# Editing an antibody Fv against a MurR/RpiR family regulator

A phenylalanine on one of the target's helices lies amid the hydrophobic side chains of the starting antibody's light chain, while the heavy chain meets neighbouring loops. The target is a MurR/RpiR family transcriptional regulator from Hyphomicrobiales, possibly a single domain of it. All structures and binding changes here are a computational model's predictions, not measurements.

Target: MLIAKRELILPAKLETVARVMFAEPDYVAFENSASIARRCNVSTTTLSRLAPRLGFRSFKEMQNCFRNHILDRKAQRKPS

Starting Fv: VH: EVKLLESGPGLVAPSESLSITCTISGFSITSYHVSWIRQPPGKGLEWLGVILYNGKTNFNSLFKSRLSITRDNSKSQVFLEMDSLQTDDTAMYYCAKIRGRQGFDYWGQGTSVTVSS VL: EIVMTQSPKFMSTSIGDRVNITCKATQNVLFFVTWYQQKPGQSPQALIFLAMFRYTGVPARFTGSGSGTDFTLTINNVKSEDLADYFCLQLFSDYATFGSGTKLEIK

Numbering is sequential along each chain, rather than by an antibody convention.

## Step 1: light-chain F31M

With light-chain F31M, in CDR-L1, predicted affinity increases. Methionine rests against target A18 and F22, just as phenylalanine does. The partners being the same, the flexible side chain may simply fit this helical surface more comfortably than a rigid ring. The edit enters the running best.

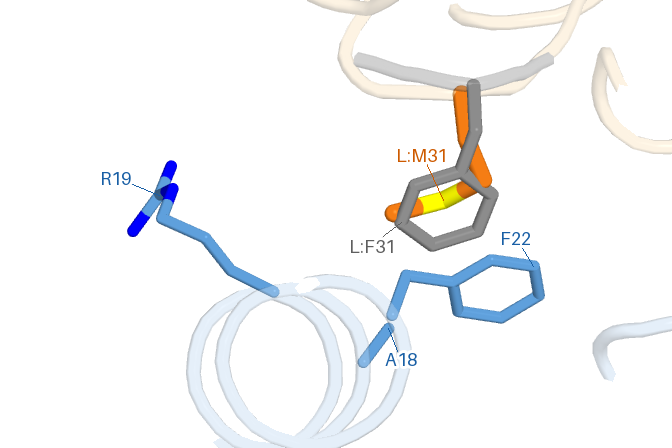
Light-chain F31M beside target A18, R19 and F22, with the old side chain gray, the new one orange and target residues blue. Here and below, any dashes link polar atoms that lie close in one sampled model; the text counts only contacts that most of the models share.

## Step 2: light-chain R54H and D94I

Light-chain R54H (CDR-L2) and D94I (CDR-L3) leave predicted affinity about level. Histidine gives up arginine's salt bridge to target D72, while isoleucine packs against target L8, which aspartate only grazes. A loss and a gain may cancel, or both may be minor. Neither edit is kept.

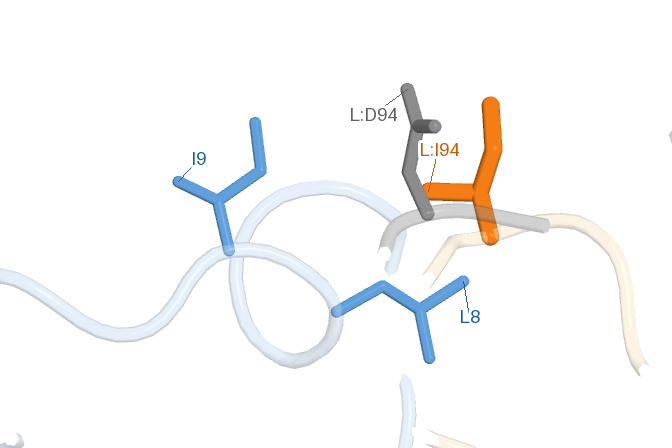
Light-chain D94I near target L8 and I9.

## Step 3: heavy-chain R99T and light-chain F49K

Heavy-chain R99T (CDR-H3) with light-chain F49K (framework) is inferior by the score. Threonine touches target G55 but lacks arginine's hydrogen bond to that backbone and its salt bridge to target E61. Lysine scarcely reaches target F56, where phenylalanine packs, and light-chain L50 loses target L54. These losses apparently outweigh any relief from removing a positive charge near target R57. Both edits are dropped.

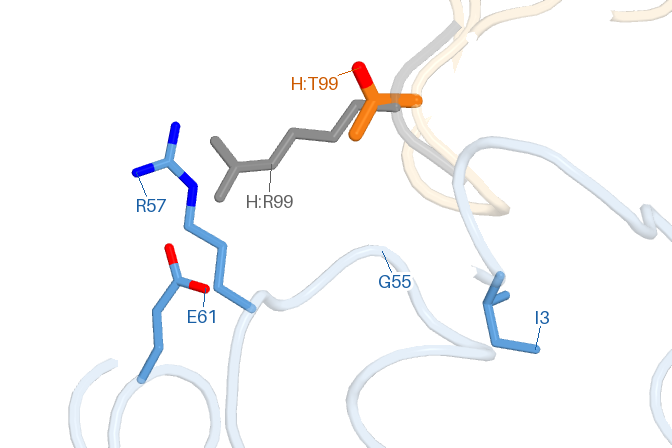
Heavy-chain R99T with target G55, R57 and E61.

## Step 4: heavy-chain Y53D

The predicted effect of heavy-chain Y53D, in CDR-H2, is neutral. Tyrosine brushes target A4, whereas aspartate lies against target K5, without forming a salt bridge despite the opposite charges. The running best stands.

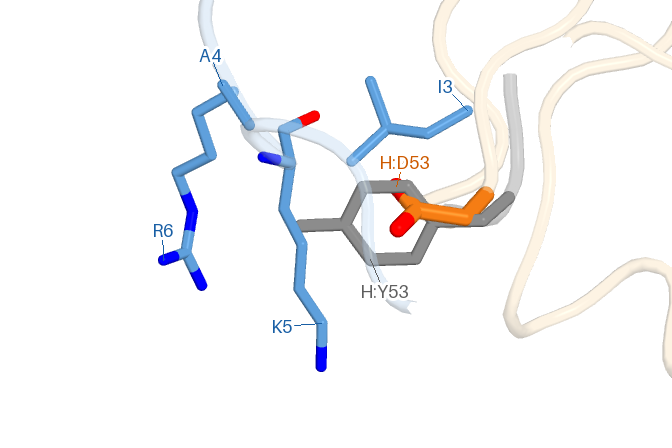
Heavy-chain Y53D beside target A4, K5 and R6.

## Step 5: heavy-chain R101S and Q102T

Heavy-chain R101S and Q102T, both in CDR-H3, make the Fv less likely to bind, by the model. Serine retains the hydrogen bond to the target L8 backbone and adds a main-chain bond to target R53, but loses arginine's packing on target L8 and L54. Threonine touches target L54 yet lacks glutamine's bonds to the L54 and G55 backbone. Heavy-chain R99 also loses its salt bridge. Short side chains may seat this loop poorly, despite some new packing elsewhere, and the pair is discarded.

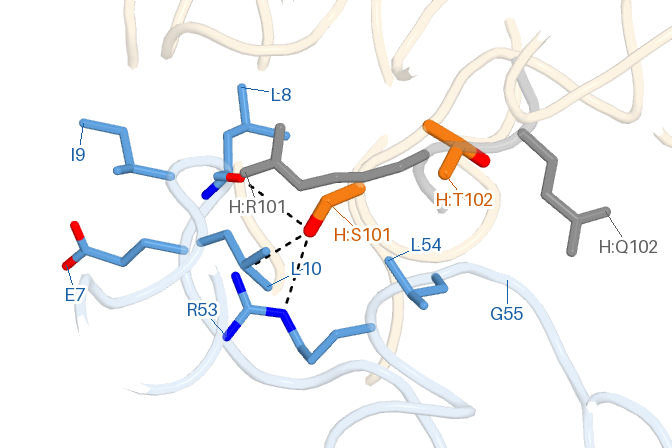
Heavy-chain R101S and Q102T among target L8, R53, L54 and G55.

## Step 6: heavy-chain N54A

Predicted affinity holds steady with heavy-chain N54A, in CDR-H2. Neither side chain makes lasting contact with the target, which probably explains the indifference. Asparagine stays.

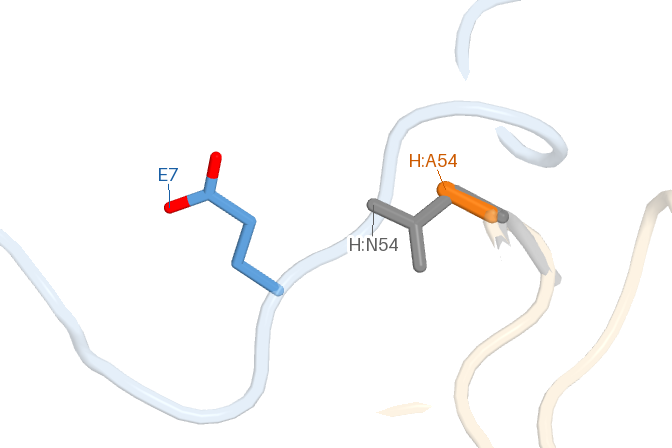
Heavy-chain N54A with target E7.

## Step 7: heavy-chain Y32F and light-chain L50I

For heavy-chain Y32F (CDR-H1) with light-chain L50I (CDR-L2), the predicted effect is negative. The first edit adds only a glancing contact with target K5. Leucine spans target F22, L54 and F56, but isoleucine reaches only F56, and light-chain F53 loses F22 too. Branching nearer the backbone plausibly disturbs this hydrophobic cluster, although the edit is not tested alone. Neither is retained.

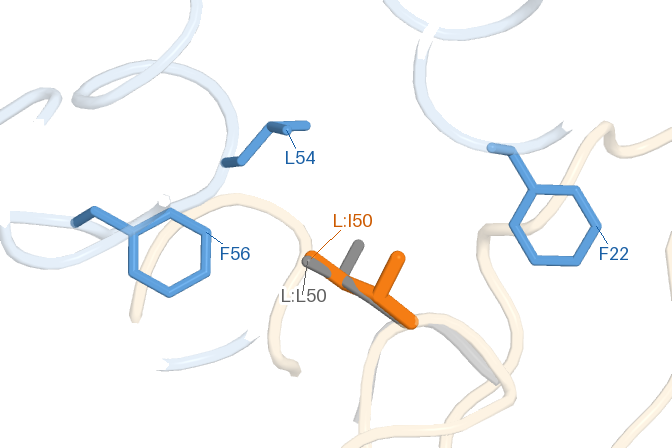
Light-chain L50I with target F22, L54 and F56.

## Step 8: light-chain D94E

Light-chain D94E, in CDR-L3, is equivalent by the score. The longer acid still only skims target L8, a nonpolar residue with little to offer a carboxylate. The running best is unchanged.

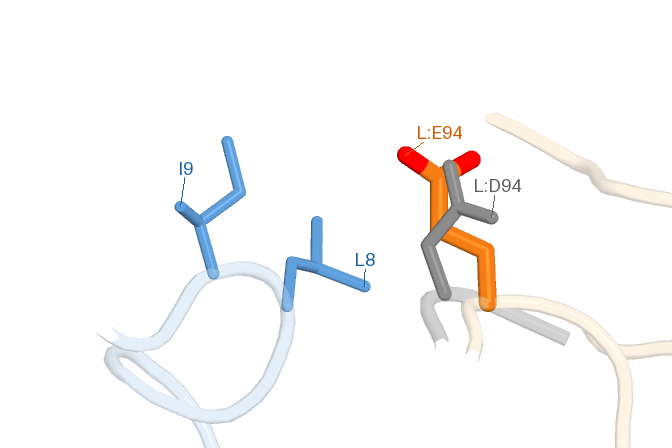
Light-chain D94E near target L8 and I9.

## Step 9: light-chain F53L

Predicted affinity decreases with light-chain F53L, in CDR-L2. Phenylalanine lies against target F22, F56, C65, F66 and H69, of which leucine keeps only F66 and H69. A new hydrogen bond from heavy-chain H33 to target E7 does not compensate. This largely aromatic pocket seems to need the breadth of a ring, and phenylalanine remains.

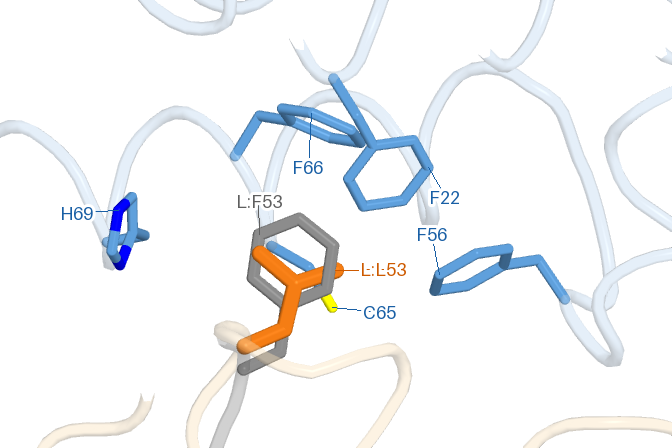
Light-chain F53L among target F22, F56, C65, F66 and H69.

## Step 10: heavy-chain Y32F and L52F

Given heavy-chain Y32F (CDR-H1) and L52F (CDR-H2), the Fv is about as likely to bind, by the model. The new rings meet target L2 and L8, respectively, where the original residues have no stable partner. The contacts do not explain why this packing brings no benefit. Both edits are set aside.

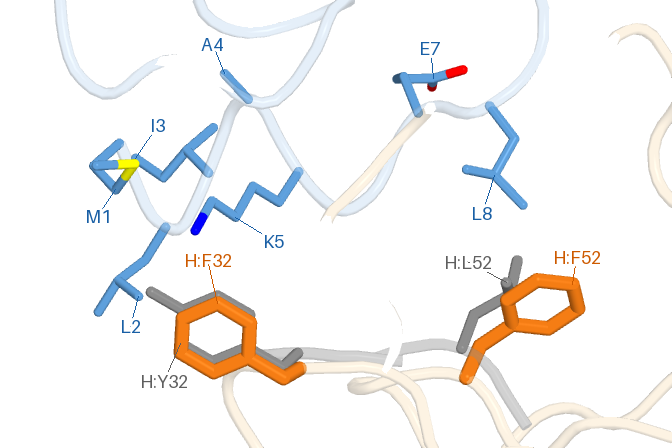
Heavy-chain Y32F and L52F near target L2 and L8.

## Step 11: heavy-chain G100Q and light-chain F92Y

Heavy-chain G100Q (CDR-H3) with light-chain F92Y (CDR-L3) is superior by the score. Glycine hardly touches target I3 and G55; glutamine packs against both and hydrogen-bonds to the target backbone at I3 and A4. Tyrosine, with its added hydroxyl, contacts and hydrogen-bonds to target E15, which phenylalanine does not engage. Heavy-chain L52 also gains target L8. Either new polar group could be responsible, and both edits join the running best.

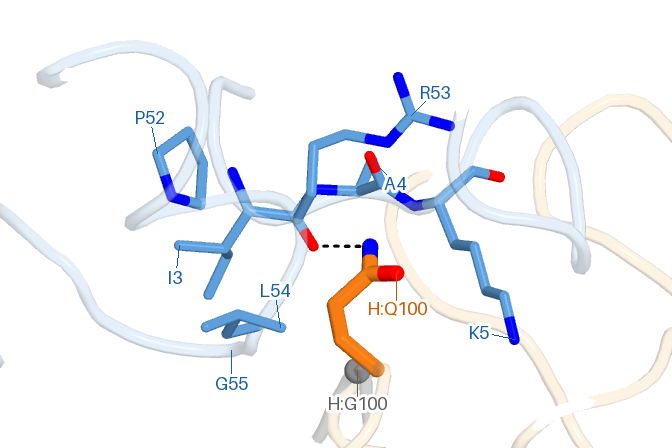
Heavy-chain G100Q with target I3, A4 and G55.

## Step 12: heavy-chain R101K and Q102M

The predicted effect of heavy-chain R101K and Q102M, in CDR-H3, is positive. Lysine preserves the bond to the target L8 backbone and the packing on target L54, though not the contact with target I9. Methionine trades glutamine's hydrogen bonds for packing that extends from target G55 to F56. Both new residues bond main chain to main chain with target L54, while heavy-chain Q100 loses its bond to target I3. Unlike serine and threonine, these long side chains may let the loop pair with the target backbone while covering its hydrophobic residues. The pair is carried forward.

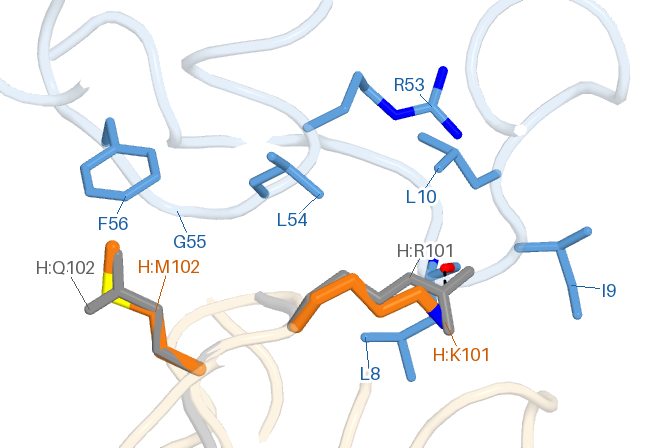
Heavy-chain R101K and Q102M among target L8, L54, G55 and F56.

## Step 13: heavy-chain N54Y

Heavy-chain N54Y, in CDR-H2, leaves predicted affinity essentially unchanged. Asparagine now grazes target E7, and tyrosine both packs against it and hydrogen-bonds to it. A bond at the edge of the site may do little more than replace one to water. The edit is not adopted.

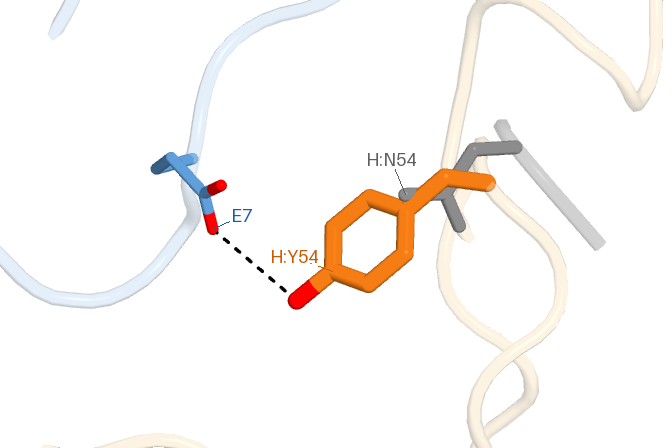
Heavy-chain N54Y beside target E7.

## Step 14: heavy-chain Y53F and M102F

By the score, heavy-chain Y53F (CDR-H2) with M102F (CDR-H3) ties with the running best. The first ring still lies on target K5 and R6, suggesting a dispensable hydroxyl. The second keeps target G55 and F56 but exchanges the main-chain bond to target L54 for packing, as light-chain L50 loses that residue. The trade appears even, and neither edit is kept.

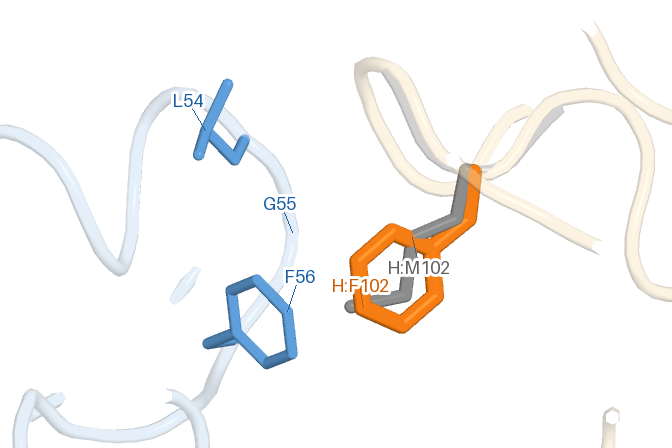
Heavy-chain M102F with target L54, G55 and F56.

## Step 15: heavy-chain H33V and Y53R

Together, heavy-chain H33V (CDR-H1) and Y53R (CDR-H2) have a negligible predicted effect. Valine forfeits histidine's bond to the target R6 backbone and its packing on target L8. Arginine leaves target K5 and R6 for a salt bridge with E7, and nearby contacts rearrange. The target's N-terminal loop seems to accept several arrangements, so the running best stands.

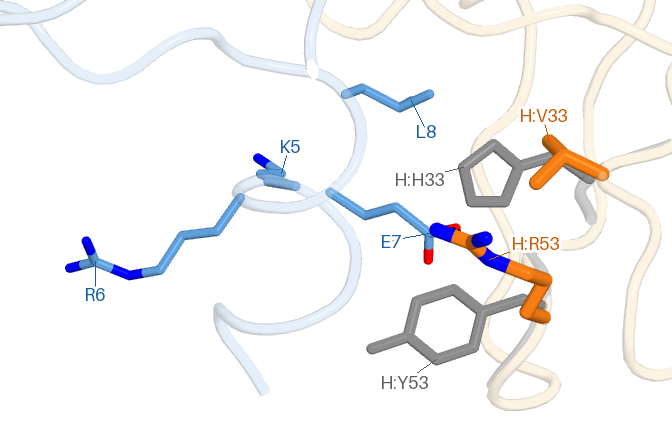
Heavy-chain H33V and Y53R along target K5, R6, E7 and L8.

## Step 16: light-chain F32I and F53T

With light-chain F32I (CDR-L1) and F53T (CDR-L2), predicted affinity decreases sharply. Isoleucine meets target F22 instead of L10 and L54, and threonine retains only target C65 from the aromatic pocket. The Fv shifts on the target, breaking the heavy-chain R99 salt bridge and light-chain contacts with target E15 and A18. Removing both rings probably unseats the hydrophobic core, and both edits are rejected.

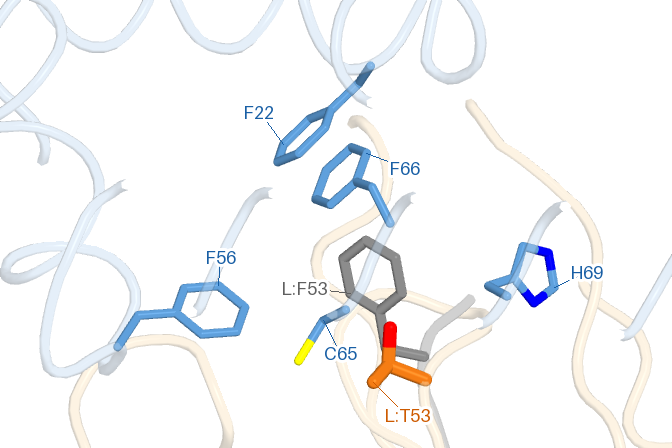
Light-chain F53T among target F22, F56, C65, F66 and H69.

## The resulting design

The best design overall, from step 12, carries light-chain F31M and F92Y with heavy-chain G100Q, R101K and Q102M. By the model, it is far more likely to bind than the starting Fv, and its interface is predicted with confidence.

Final Fv: VH: EVKLLESGPGLVAPSESLSITCTISGFSITSYHVSWIRQPPGKGLEWLGVILYNGKTNFNSLFKSRLSITRDNSKSQVFLEMDSLQTDDTAMYYCAKIRQKMGFDYWGQGTSVTVSS VL: EIVMTQSPKFMSTSIGDRVNITCKATQNVLMFVTWYQQKPGQSPQALIFLAMFRYTGVPARFTGSGSGTDFTLTINNVKSEDLADYFCLQLYSDYATFGSGTKLEIK

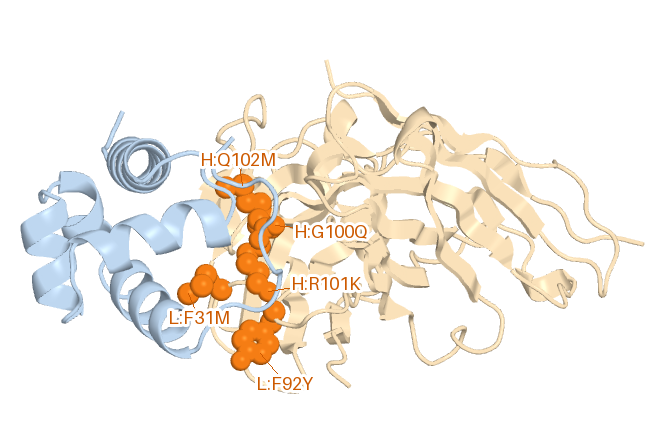
The final complex, with the target pale blue, the Fv pale orange and side chains that differ from the start as orange spheres.

## What the target wants

The predictions favor close hydrophobic cover of target F22, L54, F56 and F66. Single edits support an aromatic ring at light-chain 53 and methionine at light-chain 31. Paired edits suggest keeping light-chain F32, F49 and L50.

Around this core, they favor heavy-chain R99 facing target E61, long side chains at heavy-chain 100 to 102 along the target's loop backbone, and light-chain Y92 bonding to target E15, though none is tested alone. Smaller or β-branched residues in the core and short side chains in CDR-H3 are best avoided. Added contacts from CDR-H1, CDR-H2 or light-chain 94 to the target's N-terminal loop bring no evident predicted gain.